The target is the bacterial enzyme 6,7-dimethyl-8-ribityllumazine synthase.

Target sequence: MKTIEGDLTATTARFAIVAGRFNGFVVESMVTAAVDTLRRHGVDENSITLVRVPGAFELPIAVGKIIDQRNVDAVITLGAVIRGSTPHFEYVASQCASGIAAISRETGVPVSFGVLTTETIEQAIERAGTKMGNKGVDAAMTALEMVSLLRQLE

Starting minibinder: SKKEKETIEESIAIVKVLIRNLDWRLRNGNFNMIKYAAKYLRGQGFKEINKYLDELEKLLEEYKKAKGDEKKKIMKKMIKVLKKILKVLEKLAQ

The predicted pose of the binder on its target:
Amino acid sequence: MKTIEGDLTATTARFAIVAGRFNGFVVESMVTAAVDTLRRHGVDENSITLVRVPGAFELPIAVGKIIDQRNVDAVITLGAVIRGSTPHFEYVASQCASGIAAISRETGVPVSFGVLTTETIEQAIERAGTKMGNKGVDAAMTALEMVSLLRQLE
Amino acid sequence: SKKEKETIEESIAIVKVLIRNLDWRLRNGNFNMIKYAAKYLRGQGFKEINKYLDELEKLLEEYKKAKGDEKKKIMKKMIKVLKKILKVLEKLAQ
Repeated sequence: MKTIEGDLTATTARFAIVAGRFNGFVVESMVTAAVDTLRRHGVDENSITLVRVPGAFELPIAVGKIIDQRNVDAVITLGAVIRGSTPHFEYVASQCASGIAAISRETGVPVSFGVLTTETIEQAIERAGTKMGNKGVDAAMTALEMVSLLRQLE
Repeated sequence: SKKEKETIEESIAIVKVLIRNLDWRLRNGNFNMIKYAAKYLRGQGFKEINKYLDELEKLLEEYKKAKGDEKKKIMKKMIKVLKKILKVLEKLAQ
């Protein structure tokens, strides 16, 4: 049986981080963690592009545009969606995930999904650099692994 | 304004989480998150809390240097300062 698996050695790759401004305390913590993770694995800071959008709903269109420039090997998306008293919470999260998946499939560029969805802002804060970990680290690690994997499948 | 209300609500939530997790953060050396939170709160423009944020940062540095029972005393002082910040923010939210 042959197993093909990515590792964390795609240090010459170029990355884009597309981050929402809404819930900025949470999202900025994730951006910092994602950048730090990439740099600790040897990615040059000059190979990282940060794109800011108003919120998670705008992530897919920005992902599409940054990939069209063909200067990135992977995209890391970061955002936070907090459940309010309305059903729009689930719609925003679903549309964001679906749009990103479609773009990644169409372009062959891996896009990691670092969007927190929580019931309360307190829960999101706890998942952005506390004892519950940091979603930005996870999203960056996924992007590193996927670049390595896809380069093996070329 | 709507933006000001959202900023106050976020700031209140940050302070509440800081209070709840302070012991864990201090015991585990998670000092940078406390500093990040203080810097973020200062950037929100509620000048009424800046002196308390200054006090919080001073107490954090004292905590790092302290030993034994002094650490617990300093932590309790930090909680009191965070509660003062919370009270100010809650008034602004009314």

All structures and binding outcomes here are computed predictions, with nothing measured in the lab.

The first mutant changes the binder with Glu10→Asn and Tyr36→Phe. Both original residues hydrogen-bond to the backbone of target Phe25. Glu10, in helix 1, also rests against target Ile121, while Tyr36, in helix 2, lies against target Phe25 and Ser29. Together the mutations are expected to reduce affinity sharply. The complex cannot be modelled reliably; lost hydrogen bonds may be why, though neither mutation can be blamed alone. The starting design remains the incumbent, the best so far and the base for the next mutant.

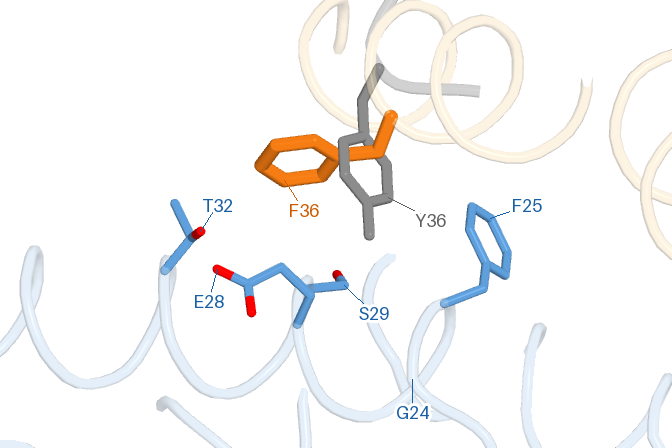
Tyr36→Phe beside target Phe25 and Ser29, with the old side chain in gray, the new one in orange and target residues in blue. Dashes in these pictures mark polar contacts in a single prediction; the discussion ignores those that don't recur across predictions.

Tyr36→Asn alone puts a small polar side chain in place of the ring that meets target Phe25 and Ser29. This is expected to reduce affinity. No dependable binding arrangement emerges, but asparagine is plausibly too short to reach the backbone as tyrosine does.

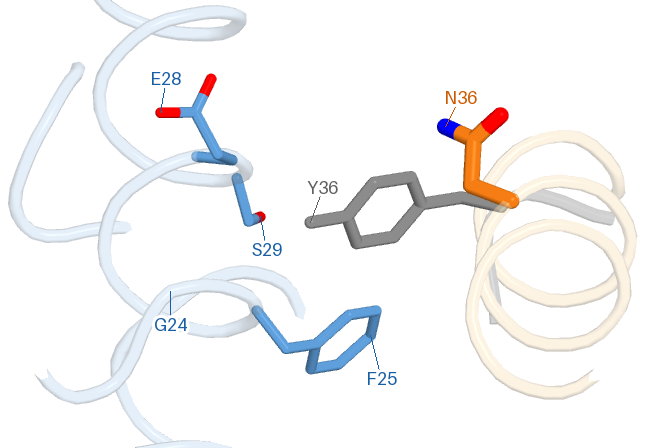
Tyr36→Asn with target Gly24, Phe25, Glu28 and Ser29.

In helix 1, Val17→Lys replaces a residue nestled against target Glu122, Ile125 and Glu126. The mutation is expected to reduce affinity greatly. The binder's placement becomes uncertain. Although the nearby glutamates might seem to invite a positive charge, the spot probably suits a compact, nonpolar side chain.

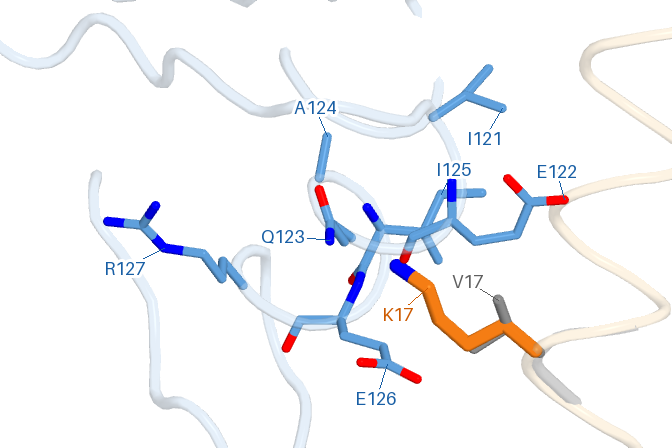
Val17→Lys overlaid on the earlier design's pose, near target Glu122, Ile125 and Glu126.

Tyr36→Val tries a small hydrophobic residue where the tyrosine touches target Ser29 and bonds to the Phe25 backbone. A large reduction in affinity is expected, and the model settles on no convincing complex. Valine has neither the ring nor the hydroxyl, which suggests that hydrophobicity alone is not enough here.

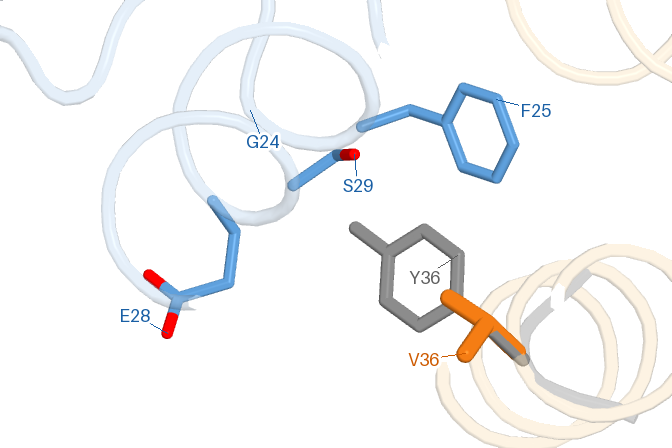
Tyr36→Val superimposed on the earlier design's pose, beside target Phe25 and Ser29.

The next mutant pairs Arg25→Leu in helix 1 with Met33→Phe in helix 2. Both old residues meet Gly129 in a target loop, the arginine by a hydrogen bond to its backbone and the methionine by packing. The pair is expected to enhance affinity substantially, and this mutant becomes the incumbent.

Binder Leu25 only grazes the loop, but Phe33 lies against target Phe25, Gly129 and Thr130. Elsewhere on the binder, Lys16 gains contact with target Glu122 and Arg20 forms a salt bridge to it, while Tyr40 loses its contact with target Gly24 and its hydrogen bond to target Phe25. An aromatic ring bridging the target's helix and loop is an attractive explanation, although the leucine may contribute too.

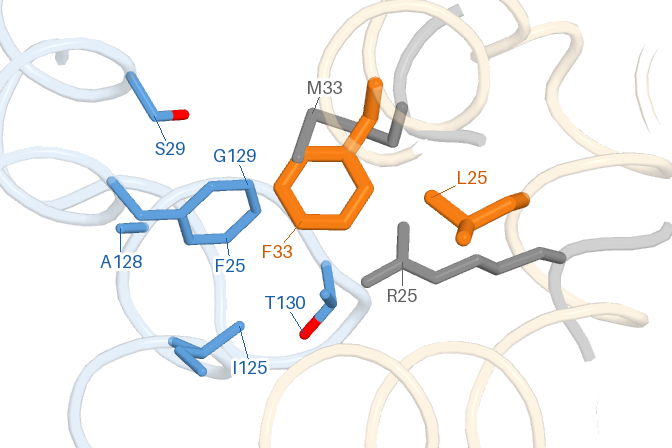
Met33→Phe and Arg25→Leu with target Phe25, Gly129 and Thr130.

Ala13→Met enlarges a helix 1 residue that only brushes target Ile121, Glu122 and Ile125. It is expected to reduce affinity markedly. The methionine does settle against Ile121, but binder Lys16 parts from target Glu122, and binder Val17 and Arg20 lose their hold on target Glu126. The extra bulk seems to nudge helix 1 out of place, a cost that new contacts on helix 2 do not repay.

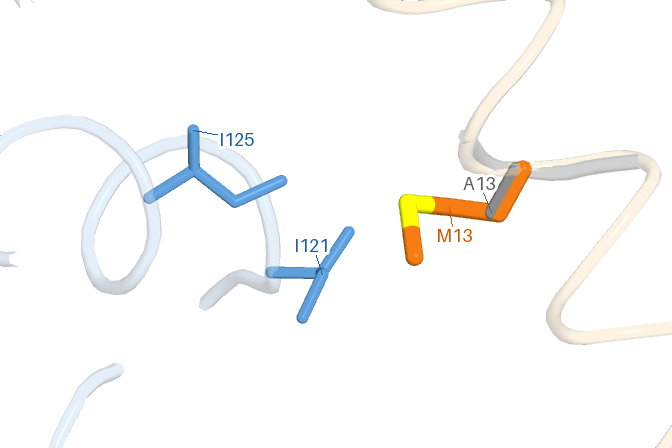
Ala13→Met near target Ile121 and Ile125, with the old binder overlaid on the new pose.

Over in helix 4, Lys83→Glu reverses the charge of a residue with no lasting target contact. Predicted affinity is essentially unchanged, and the incumbent keeps its lysine. The glutamate finds no steady partner either, as befits a position away from the interface.

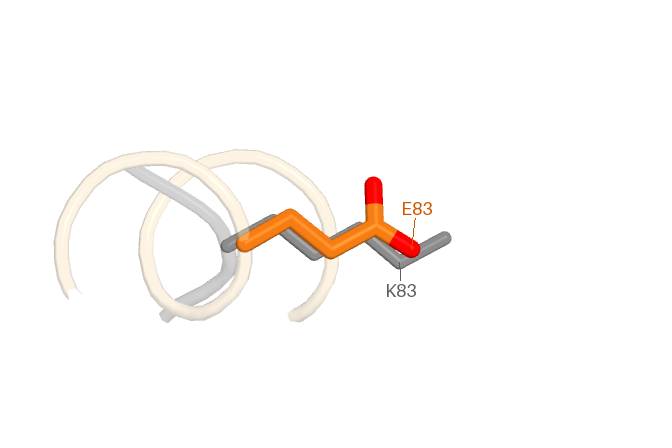
Lys83→Glu, with no target residue near enough to draw.

Ile14→Phe and Phe33→Tyr come together. In the incumbent, Ile14 of helix 1 touches target Phe25 and Ile125, and Phe33 spans target Phe25, Gly129 and Thr130. This mutant is expected to reduce affinity considerably. Both new rings keep their other partners but lose Phe25, and binder Tyr36 and Ala37 stop packing against it as well. Either larger side chain, or both, may disturb the close fit around that target ring.

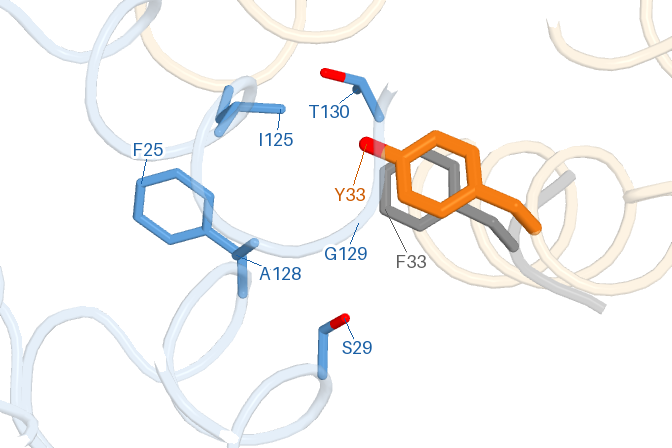
Phe33→Tyr among target Phe25, Ile125, Gly129 and Thr130.

Within helix 2, Phe33→Met restores the original residue at the position linking target Phe25 to the loop, while Tyr40→Ile replaces another ring resting on Phe25. The expected result is a steep reduction in affinity. With no trustworthy model of the complex, new contacts cannot be assigned, but stripping aromatic surface from around Phe25 is a plausible cause.

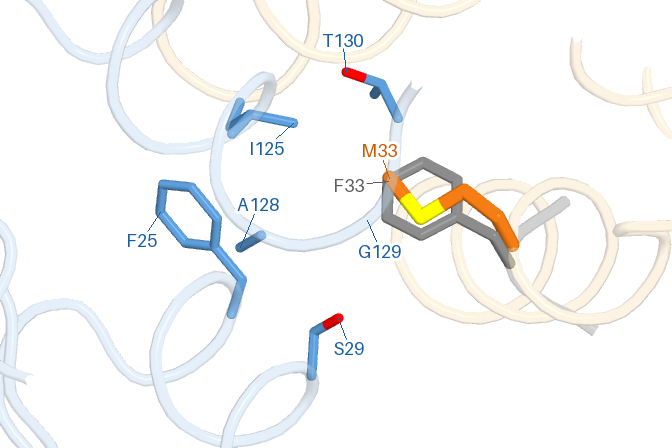
Phe33→Met with target Phe25, Ala128, Gly129 and Thr130.

Another mutant combines Glu10→Arg with Tyr40→Phe, altering residues that now touch target Ile121 and Phe25, respectively. These mutations are expected to reduce affinity strongly. The arginine leaves Ile121 and merely skims target Phe22 and Asn23, whereas binder Phe40 still sits on Phe25. The long, positive side chain could be responsible, but so could the missing hydroxyl.

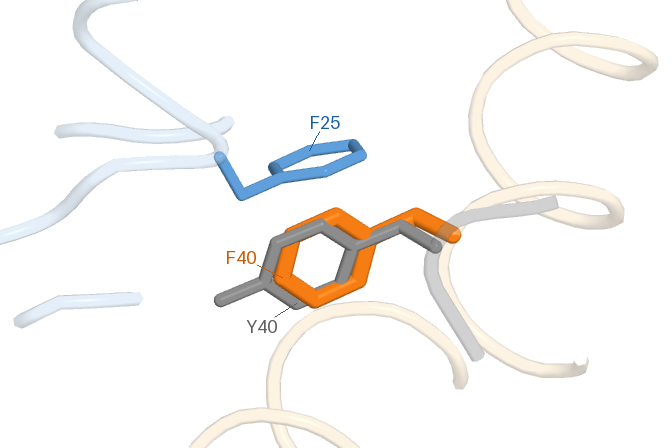
Tyr40→Phe next to target Phe25.

Trp24→Leu shrinks the helix 1 residue that covers Thr130 and Lys131 in the target loop. Affinity is expected to be much reduced. Leucine reaches only Lys131, binder Asn21 no longer packs against Thr130, and binder Lys16 and Arg20 let go of target Glu122. Despite some gains elsewhere, the broad tryptophan ring appears important for seating this end of the helix.

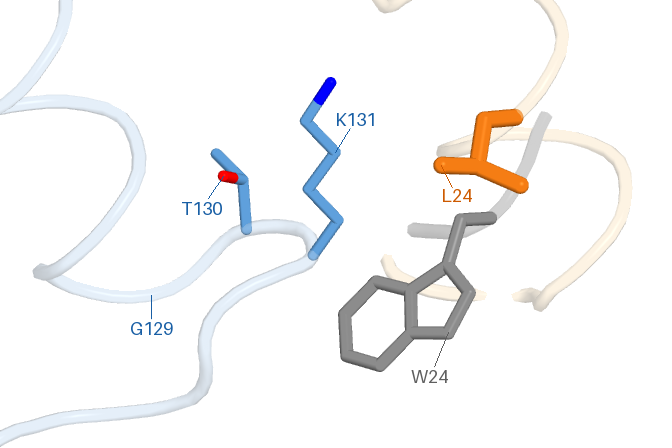
Trp24→Leu beside target Gly129, Thr130 and Lys131.

Val17→His brings a polar ring to the site where valine meets target Glu122, Ile125 and Glu126. The change is expected to reduce affinity. Yet histidine keeps those partners and adds hydrogen bonds to target Glu122 and Thr130, while binder Lys16 and Asn21 lose some packing. The contacts do not readily explain the outcome; perhaps burying a larger, polar group costs more than its bonds return.

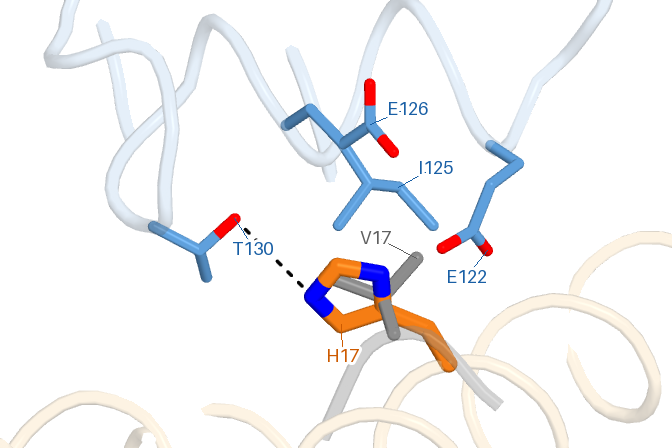
Val17→His with target Glu122, Ile125, Glu126 and Thr130.

Phe33→Met returns, this time with Tyr36→Asn. Both outgoing rings lean on target Phe25, with the phenylalanine also reaching the loop and the tyrosine bonding to the Phe25 backbone. The combination is expected to reduce affinity by a wide margin. How the binder would dock is left unresolved. The result fits the earlier setback with Asn36 alone, and losing the neighboring ring probably compounds it.

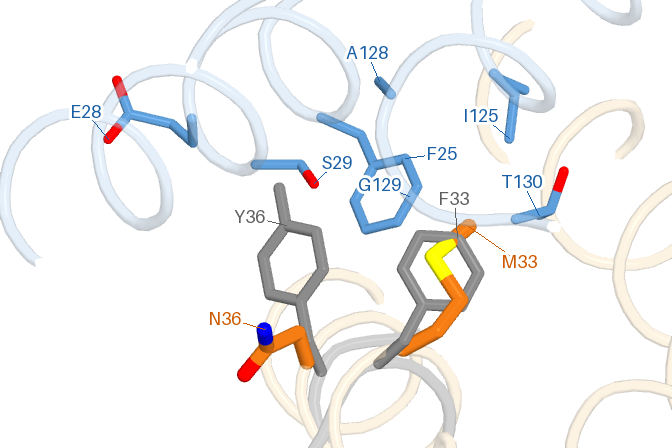
Phe33→Met and Tyr36→Asn near target Phe25, Ser29, Gly129 and Thr130.

Glu10→Val swaps the acidic residue resting on target Ile121 for a short, nonpolar one. It is expected to enhance affinity, so Val10 joins Leu25 and Phe33 in the new incumbent. The valine makes no consistent target contact, although binder Tyr36 regains its packing against target Ser29. The contacts say little about the cause, but removing a negative charge near a glutamate-bearing target helix may help.

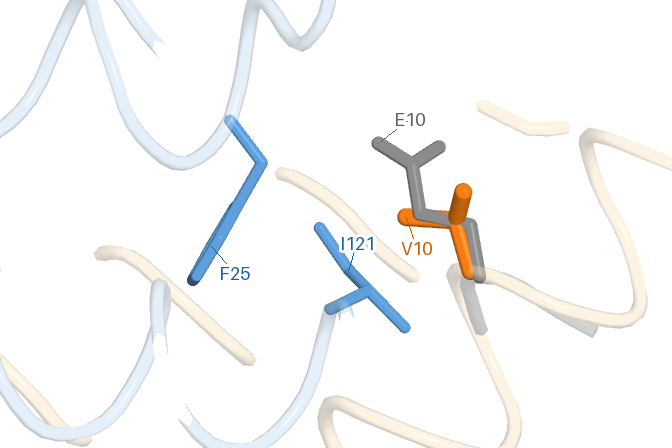
Glu10→Val with target Phe25 and Ile121.

On that background, Tyr40→Met exchanges a ring lying against target Phe25 for a flexible chain. This mutation is expected to reduce affinity sharply. Methionine still touches Phe25, but binder Phe33 no longer does. The rigid tyrosine may help hold the whole aromatic cluster in position.

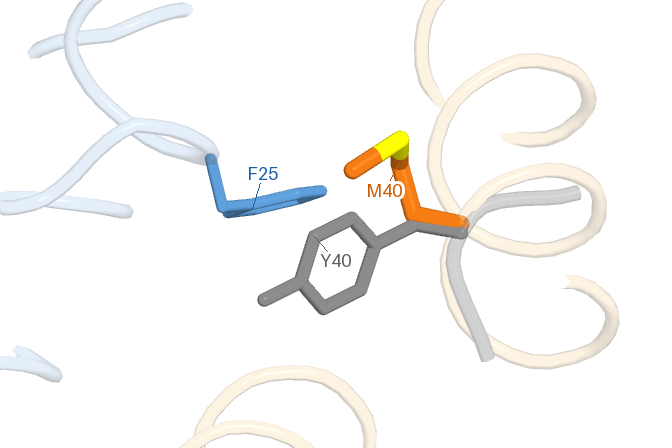
Tyr40→Met alongside target Phe25.

Ile14→Trp places the largest side chain at another position in contact with target Phe25. A reduction in affinity is expected. The tryptophan lies on target Ile125 instead, and binder Phe33 and Ala37 both lose Phe25, even as binder Glu9 and Val10 pick up contacts. As in the mutant containing Phe14, a big ring here seems to crowd its neighbors away from Phe25.

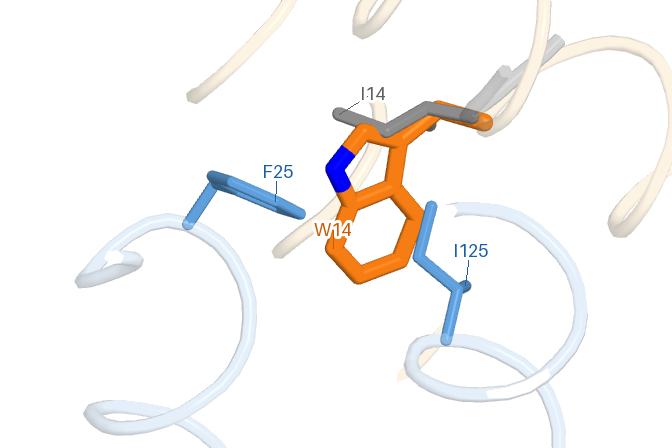
Ile14→Trp with target Phe25 and Ile125.

Ala13→Gln introduces a longer, polar side chain where the incumbent's alanine touches target Ile121. The mutant is expected to have greatly reduced affinity. Glutamine keeps that contact, but binder Lys16 loses target Glu122, and binder Val17 and Asn21 lose target Glu126. Methionine has much the same effect despite its different chemistry, which points to size as the problem.

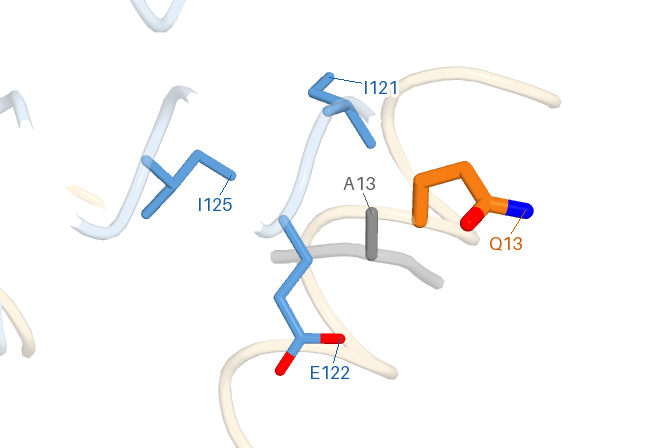
Ala13→Gln near target Ile121, Glu122 and Ile125.

Val17→Ile is paired with Trp24→Glu. The valine sits against target Glu122, Ile125 and Glu126, and the tryptophan against target Thr130 and Lys131. Jointly, the mutations are expected to reduce affinity severely. Isoleucine loses Glu126, the new glutamate hardly reaches Lys131 despite their opposite charges, and the salt bridge from binder Arg20 to Glu122 disappears. Given the result with Trp24→Leu, losing tryptophan could be explanation enough, so the effect of isoleucine itself stays open.

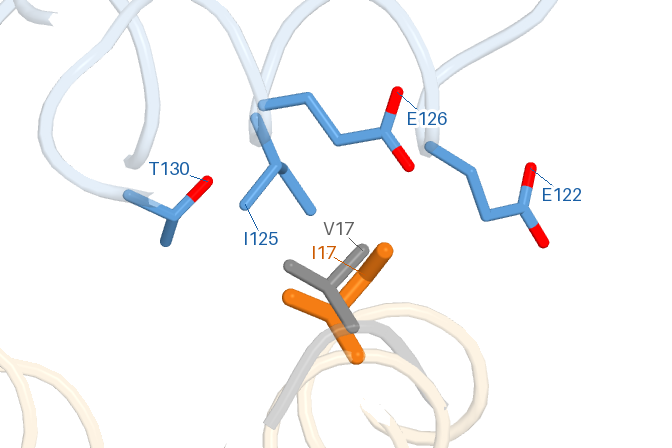
Val17→Ile among target Glu122, Ile125, Glu126 and Thr130.

The best design overall carries Glu10→Val, Arg25→Leu and Met33→Phe, which together are expected to enhance affinity greatly over the start.

Final sequence: SKKEKETIEVSIAIVKVLIRNLDWLLRNGNFNFIKYAAKYLRGQGFKEINKYLDELEKLLEEYKKAKGDEKKKIMKKMIKVLKKILKVLEKLAQ

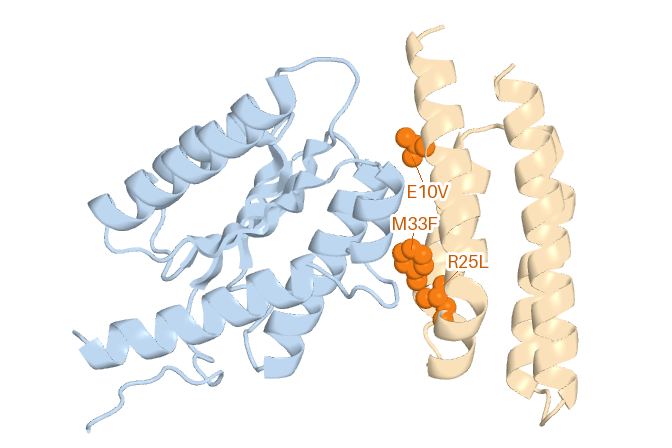
The final complex, with the target in pale blue, the binder in pale orange and the side chains changed by Glu10→Val, Arg25→Leu and Met33→Phe as orange spheres.

The predictions favor a binder that fits closely around target Phe25, using Ile14 from helix 1 and Phe33, Tyr36, Ala37 and Tyr40 from helix 2. Tyrosine is preferred at binder position 36, where it offers both a ring and a hydrogen bond to the target backbone, and also at 40. Phenylalanine at 33, introduced along with leucine at 25, ties this cluster to the target loop. Smaller or more flexible replacements for these rings fare poorly, as does a bulky ring at 14.

Along the target stretch from Ile121 to Lys131, the models prefer a tiny alanine at binder position 13, a compact valine at 17 and a broad tryptophan at 24. These appear to let binder Lys16, Arg20 and Asn21 engage the acidic patch at target Glu122 and Glu126, while binder Asn30 bonds to the backbone of target Gly129. At binder position 10, neutral valine is favored over glutamate. The predictions argue against longer side chains at 13, charged or bulky polar ones at 17 and smaller ones at 24, even when the change brings new contacts.